Antibody mutations against a DUF4258 domain-containing protein

Target, a DUF4258 domain-containing protein from a Planctomycetota bacterium: MNDVRVDYHWDSRPGGNIDHIRDHGLTTTMWETLYLHRHSEWTDKDDATVSVAESRLHGRLYRIVYEVDDGITPIAIIPITGFPITGFPIPRRALRRTP

Starting antibody Fv, numbered sequentially along each chain: VH: QVQLQESGPGLVAPSQSLSITCTVSGFSLTDYNVNWVRQPPGKGLEWLGMINLIGDPSYNSALKSRLSISKDNSKSQVFLKMNSLHTDDTARYYCAREDSPGMDYWGQGTTVTVSS VL: DIVLTQSPASLSASVGETVTITCRASGNIYGQLAWYQQKQGKSPQLLVYYASNLADGVPSRFSGSGSGTQYSLKINSLQPDDFGSYYCQHSFSRRTFGGGTKLEIK

Predicted starting complex, target first:
């Protein structure tokens, strides 16, 4: 259980990382939620500075790609991209559960 | 089954506008990006643009000033408009669904000929 | 914008041979590369997504690899049905296709 605060480094310039995630239908808020709830994480096999994680939002599986700068406080997360892994539809909320 | 089908004008004169409709079935446009890709006769594939699942379009930088992409989720239709046509715009035009970083289902394409 | 340089532009090979097609990106695309096969007169078909994952129904003699800026498609034990054109495509910043590779029977 980790309550470590992080700073997300977003670049709103044309061609920055906000544009990269928007192409896949992600807002910065969605991306940050995916990061916070990630259930797996590994480093890229060919670039040890690049982290990859998988996470689920509204039932859809996503992959997010980022760099981590843990040499500063708070730790900086530098988002690179994010996209859905499969075409799973967003699950409809179950009807109200009866007690 | 997932299907995409393009419908366009066939023959168009130079300087006029092109409009193509992509009608999809077997999936919701709120769940997938849709791309537009063209192929001139005997040449390679050229990406024109896309519209993402939340309705934001993106365009090929070289063509952006002439392109407009939109969709109607309730009609399962994606629209491509290209202004100021040239004979170089003669091509087969495809729409394709994107799942993860890959276009997994393609329409059969529609041929557009730009000729005086 | 990221440019994909695909090599070779054309390739002749015999049934049973193994071939490799390469795709070089002008900048890091973080594995967001797909490969397509297009047979004459047909729509493209997805072979590989996210650099190395085979699309459904694609024979295991196809394999993709690479990371960063260097990617490859390998086709083992060529079959007659494998001849046609092949394209790489990235989805990191917008989308771009490589110039294509025409694979012809020798």
């Amino acid at each position: 259980m980790n309550d470590v605060r992080v700073d997300y480094h977003w670049d709103s310039r044309p061609g920055g990382n906000i544009d990269h995630i928007r192409d896949h239908g992600l807002t910065t808020t969605m991306w940050e939620t995916l990061y916070l709830h990630r259930h797996s994480e590994w480093t890229d096999k060919d670039d040890a500075t690049v982290s990859v994680a998988e996470s689920r939002l509204h039932g859809r599986l996503y992959r997010i790609v980022y760099e981590v700068d843990d040499g500063i406080t708070p730790i900086a997360i530098i988002p690179i991209t994010g996209f859905p892994i499969t075409g799973f539809p967003i699950p409809r909320r179950a009807l109200r559960r009866t007690p | 089954q997932v299907q995409l089908q393009e419908s366009g004008p066939g023959l168009v004169a130079p300087s006029q506008s092109l409009s193509i409709t992509c009608t999809v079935s077997g999936f919701s446009l709120t769940d997938y990006n849709v791309n537009w890709v063209r192929q001139p006769p005997g040449k390679g594939l050229e990406w024109l643009g896309m519209i993402n699942l939340i309705g934001d379009p993106s365009y090929n930088s070289a063509l952006k000033s002439r392109l407009s992409i939109s969709k109607d989720n309730s009609k399962s239709q994606v629209f491509l408009k290209m202004n100021s046509l040239h004979t170089d715009d003669t091509a087969r035009y495809y729409c394709a669904r994107e799942d993860s970083p890959g276009m997994d289902y393609w329409g059969q394409g529609t041929t557009v000929t730009v000729s005086s | 914008d990221i440019v994909l340089t695909q090599s070779p532009a054309s390739l002749s090979a015999s049934v049973g041979e193994t071939v490799t097609i390469t795709c070089r990106a002008s900048g890091n695309i973080y594995g967001q590369l797909a490969w397509y096969q297009q047979k004459q007169g047909k729509s493209p078909q997805l072979l590989v997504y996210y650099a190395s994952n085979l699309a459904d129904g694609v024979p295991s003699r196809f394999s993709g690899s690479g990371s960063g800026t260097q990617y490859s498609l390998k086709i083992n034990s060529l079959q007659p049905d494998d001849f046609g054109s092949y394209y790489c495509q990235h989805s990191f910043s917008r989308r771009t296709f490589g110039g294509g590779t025409k694979l012809e029977i020798k």

All structures and binding effects here are model predictions, so experiments might show otherwise.

1. Q: What does VH Asn33Ile do in CDR-H1? A: The modelled interface improves, making this the best design so far. Asparagine hydrogen-bonds to the backbone of target Asp23, whereas isoleucine, in a shifted pose, rests against target His24. Nonpolar contact with that histidine seems worth more than the bond.

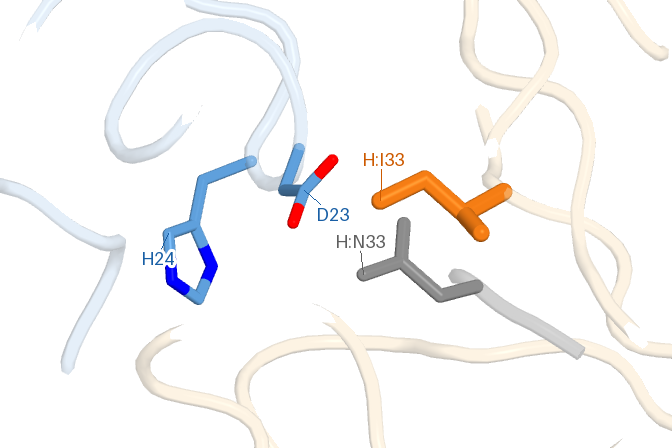
VH Asn33Ile near target Asp23 and His24, with the old side chain gray, the new one orange and target residues blue. Throughout, dashed lines are the polar contacts of just the one model drawn; the text goes by what most predictions agree on, which may be fewer bonds.

2. Q: What about VH Ser100Ala in CDR-H3 with VL Gln32Ile in CDR-L1? A: The pair is predicted to be neutral and is not kept. Alanine settles against target Ile85, which serine only grazes. Isoleucine retains glutamine's contact with target Phe83 but loses its hydrogen bond to His24. The pose shifts, and gains may offset losses.

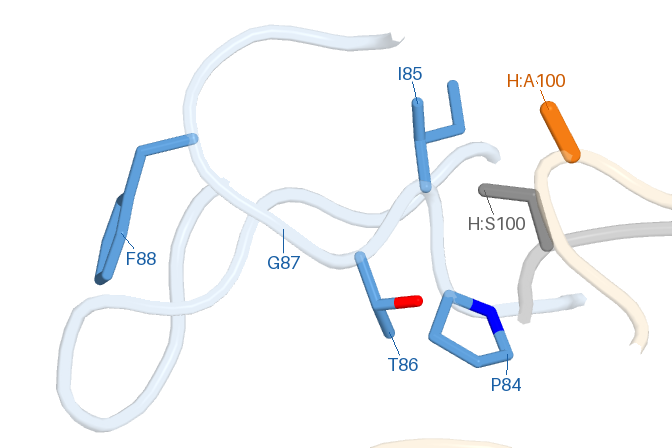
VH Ser100Ala beside target residues Pro84 to Phe88.

3. Q: How does VL Ser91Arg fare in CDR-L3? A: Predicted binding is much weaker, and the mutation is dropped. Serine's backbone hydrogen-bonds to target His24, but with arginine the antibody cannot be placed reliably. A long, charged side chain probably does not fit here.

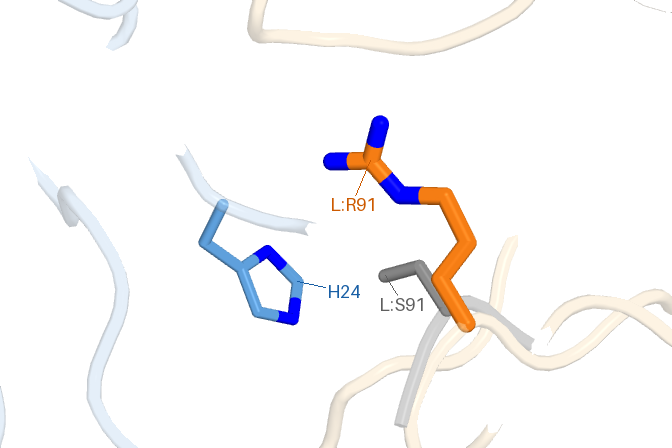
VL Ser91Arg near target His24.

4. Q: Does VH Asp31Asn, in CDR-H1, change anything? A: Predicted binding is about the same, so aspartate stays. It has no consistent target contact at this stage, while asparagine touches target Phe88 and hydrogen-bonds through its backbone to Arg60. Added contacts do not always bring a predicted gain.

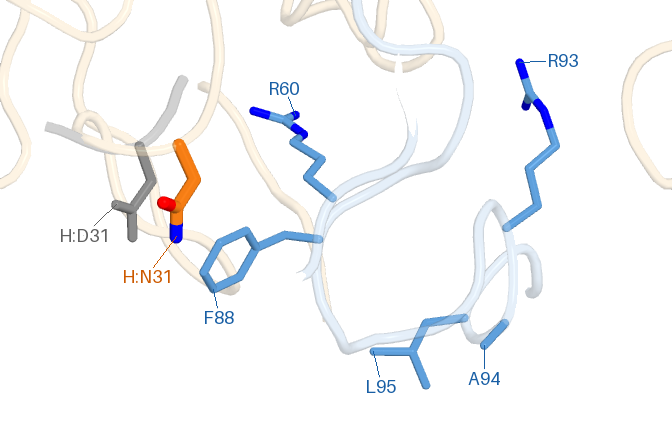
VH Asp31Asn with target Arg60, Phe88 and their neighbours.

5. Q: What follows from VL Tyr30Asp in CDR-L1? A: The modelled interface deteriorates sharply, so tyrosine remains. Its ring lies against target Val65 and Ile80, and with aspartate no dependable binding arrangement emerges. A short, charged group is likely a poor partner for this hydrophobic patch.

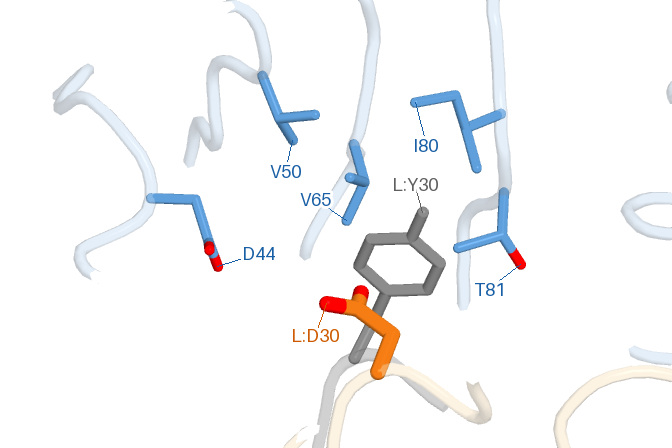
VL Tyr30Asp near target Val50, Val65, Ile80 and Thr81.

6. Q: What happens with VH Asp56Asn in CDR-H2 plus VH Asp99Arg in CDR-H3? A: The variant is far inferior by the score and is discarded. Asn56 still touches target Arg22, but without a negative charge. Asp99 lies at the edge of target Arg60 and Gly87, whereas Arg99 leans on Thr86. Removing acids near target arginines may be costly, though this trial cannot apportion the loss.

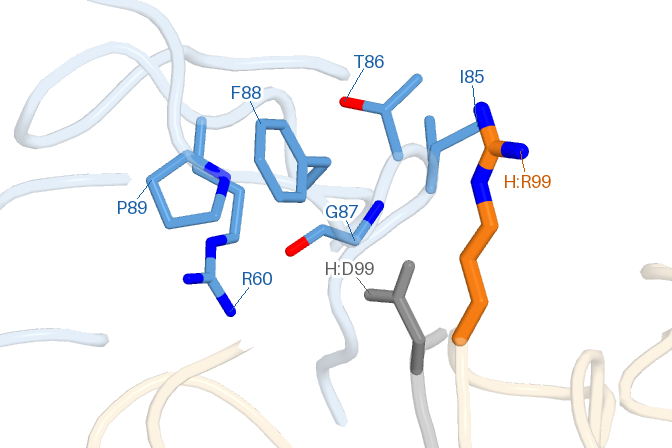
VH Asp99Arg with target Arg60 and residues Ile85 to Pro89.

7. Q: How do VH Ile33Arg and VL Phe92Tyr, in CDR-H1 and CDR-L3, perform together? A: They are predicted to be strongly deleterious, and neither is kept. Ile33 sits against target His24, and Phe92 against target His20, Ile80 and Thr81. The variant has no trustworthy pose. Both mutations add size and polarity at nonpolar side chains, and either could be responsible.

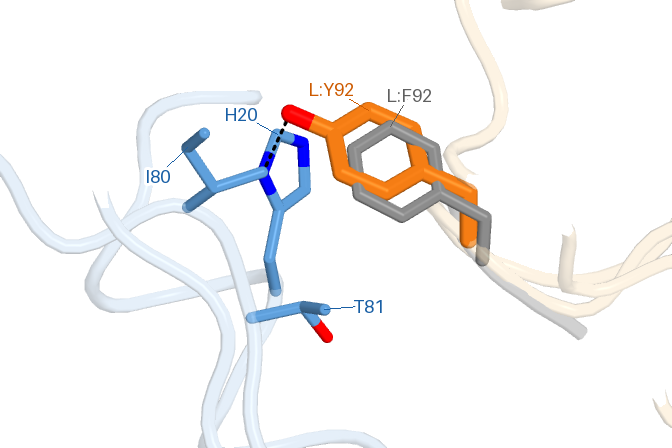
VL Phe92Tyr near target His20, Ile80 and Thr81.

8. Q: And VH Asp99Arg on its own? A: It is expected to reduce affinity and is set aside. The pose shifts, and arginine only brushes target Thr86, replacing aspartate's light contact with Arg60 and Gly87. Repulsion from target Arg60 is a plausible cause. The loss is smaller than in trial 6, suggesting that VH Asp56Asn also contributes there.

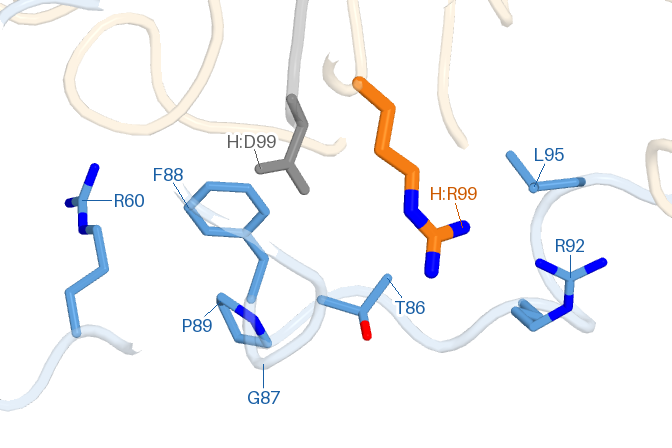
VH Asp99Arg among target Arg60, Thr86, Gly87 and nearby residues.

9. Q: What comes of pairing VH Leu53Gln in CDR-H2 with VH Ser100Ala? A: Predicted binding is much stronger, and both join the best design so far. Leu53 has no lasting contact, while glutamine skims target His24, Gly25 and Arg60. Alanine again meets target Ile85, and VL Arg95 loses its salt bridge to target Asp23. These modest changes do not explain so large a gain, and neither mutation is tested alone.

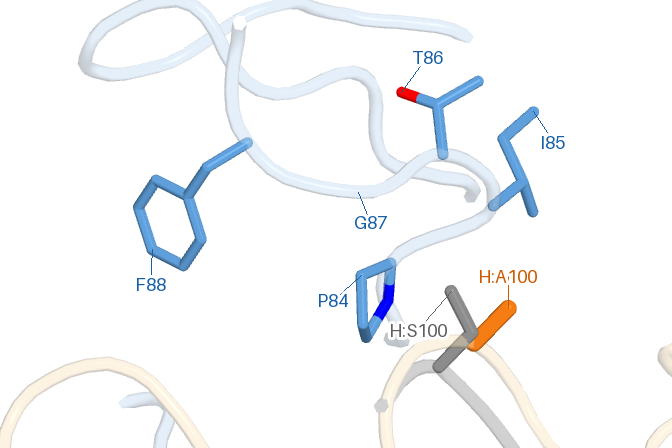
VH Ser100Ala next to target Pro84, Ile85, Thr86, Gly87 and Phe88.

10. Q: What is the effect of VL Gln32Val with VL Phe92Gln? A: The modelled interface deteriorates greatly, and both are dropped. Valine keeps contact with target Phe83 but gives up the hydrogen bond to His24. Gln92 hydrogen-bonds to target His20 but lacks phenylalanine's contacts with Ile80 and Thr81. Lost aromatic packing may be the problem, though valine could share the blame.

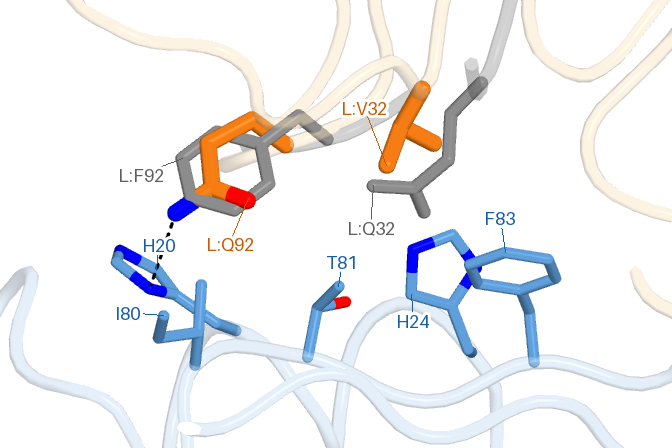
VL Phe92Gln and Gln32Val with target His20, His24, Ile80, Thr81 and Phe83.

11. Q: Where do VH Tyr32Asp in CDR-H1 and VL Gln32Leu lead? A: The pair is expected to enhance affinity and enters the best design so far. VH position 32 trades contact with target Phe88 for a salt bridge to Arg60. Leucine stays against target Phe83, without the bond to His24. The pose shifts and some other VL contacts disappear. Charge pairing and a good hydrophobic fit could each contribute.

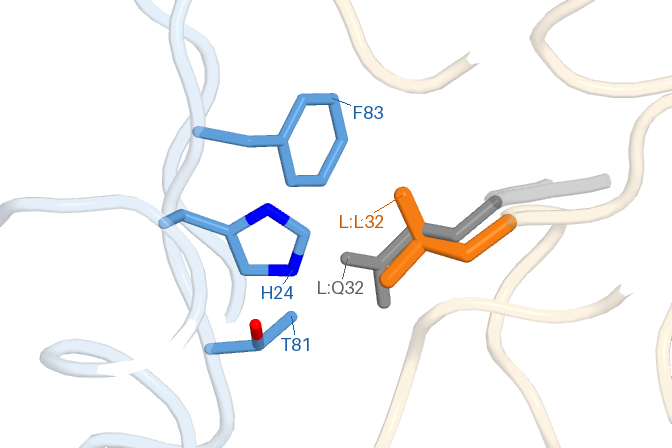
VL Gln32Leu near target His24, Thr81 and Phe83.

12. Q: How does VH Ile33Tyr combine with VL Tyr30Val? A: This variant is markedly inferior by the score and is not kept. Tyr33 preserves contact with target His24 and adds a hydrogen bond to its backbone, but VH Met50 loses touch with target Asp23. Val30 scarcely reaches target Val65 and Thr81, and no longer covers Ile80. Valine may be too small, though the bulkier Tyr33 could also matter.

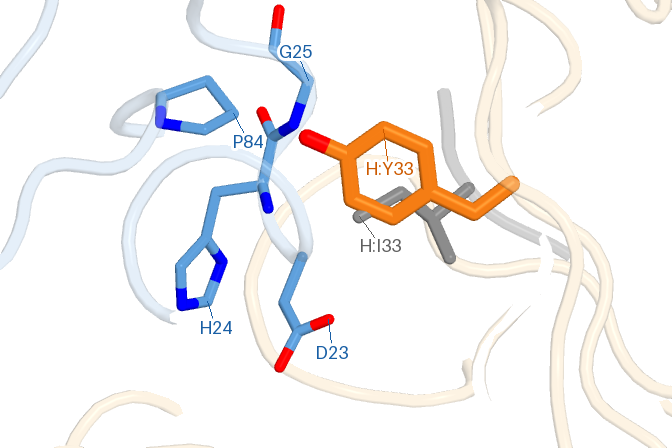
VH Ile33Tyr beside target Asp23, His24, Gly25 and Pro84.

13. Q: What about VH Gly26Ile in CDR-H1 alongside VL Phe92Ser? A: Predicted binding is weaker, so the design stays as it is. Neither residue at VH position 26 makes steady contact with the target. In a shifted pose, Ser92 only grazes target His20 and Thr81 and misses Ile80. The missing ring is the likelier cause, although replacing glycine could affect loop shape.

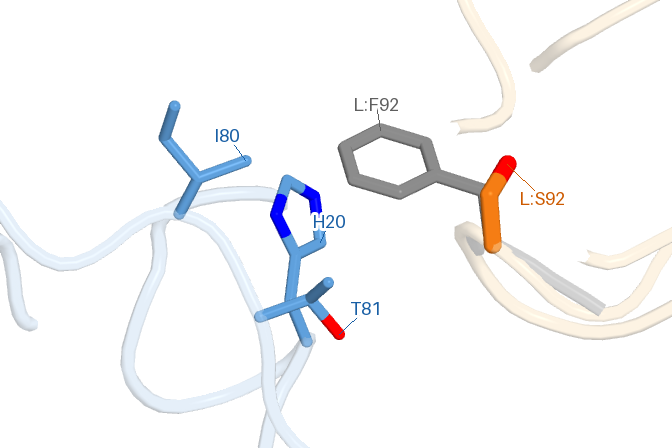
VL Phe92Ser with target His20, Ile80 and Thr81.

14. Q: What does VL Tyr30Phe do? A: It is predicted to be neutral, and tyrosine is retained. As the pose shifts, the ring keeps target Ile80 and exchanges Val65 for Val50. Given the aspartate and valine variants, the ring appears to matter more than its hydroxyl.

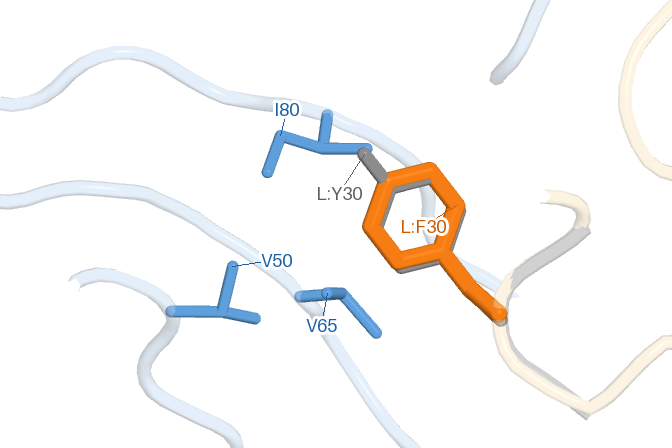
VL Tyr30Phe near target Val50, Val65 and Ile80.

15. Q: How do VH Pro101Thr in CDR-H3 and VL Leu32Gly fare? A: They are expected to reduce affinity severely and are discarded. Proline contacts target His24 and Phe83, and leucine also meets Phe83. The variant yields no reliable placement. Lost packing around Phe83 or looser loops could account for this, but the two mutations cannot be separated.

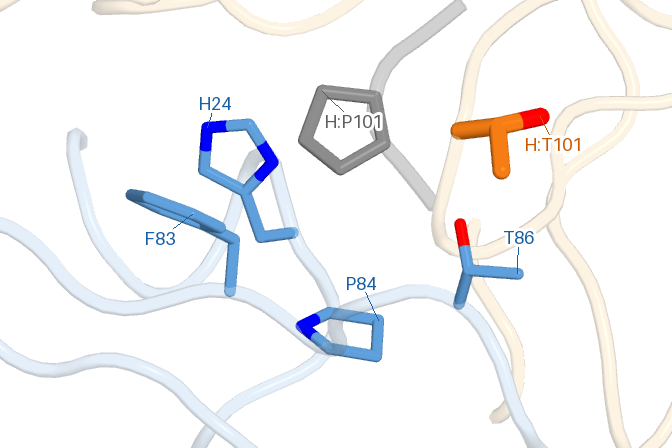
VH Pro101Thr laid onto the earlier design's pose, with target His24, Phe83, Pro84 and Thr86.

The best design overall comes from trial 11 and carries VH Tyr32Asp, Asn33Ile, Leu53Gln and Ser100Ala, plus VL Gln32Leu. Its interface is modelled with confidence, and its predicted binding is much stronger than the starting antibody's.

Final sequence: VH: QVQLQESGPGLVAPSQSLSITCTVSGFSLTDDIVNWVRQPPGKGLEWLGMINQIGDPSYNSALKSRLSISKDNSKSQVFLKMNSLHTDDTARYYCAREDAPGMDYWGQGTTVTVSS VL: DIVLTQSPASLSASVGETVTITCRASGNIYGLLAWYQQKQGKSPQLLVYYASNLADGVPSRFSGSGSGTQYSLKINSLQPDDFGSYYCQHSFSRRTFGGGTKLEIK

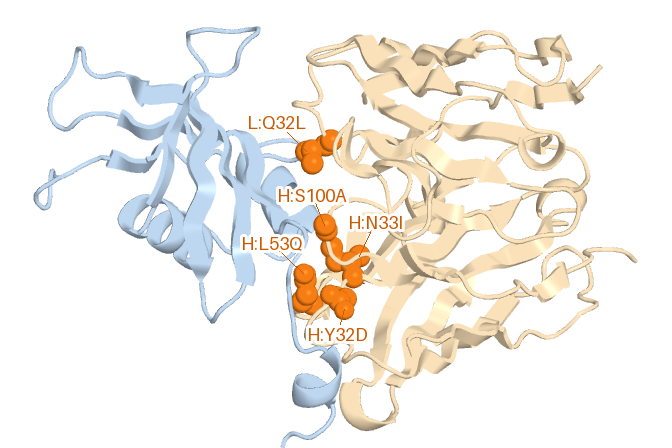
The final complex, with the target pale blue, the antibody pale orange and side chains that differ from the start as orange spheres.

Against this target, the predictions favor aromatic rings at VL 30, over target Val65 and Ile80, and at VL 92, against target His20, Ile80 and Thr81. They also favor nonpolar side chains around target His24, Phe83 and Ile85, supplied by VH Ile33, Ala100 and Pro101 and VL Leu32. Acidic residues suit the target's arginines: in the final model VH Asp32 and Asp99 form salt bridges with Arg60, and VH Asp56 lies against Arg22. Evidence from single mutations is clearest for VH 33 and 99 and VL 30 and 91, while the other preferences rest on paired changes.

The predictions argue against arginine at VL 91 or VH 99 and aspartate at VL 30. Less certainly, they disfavor replacing VL Phe92, shrinking VL 30 or Leu32, enlarging VH Ile33, and giving up VH Asp56 or Pro101.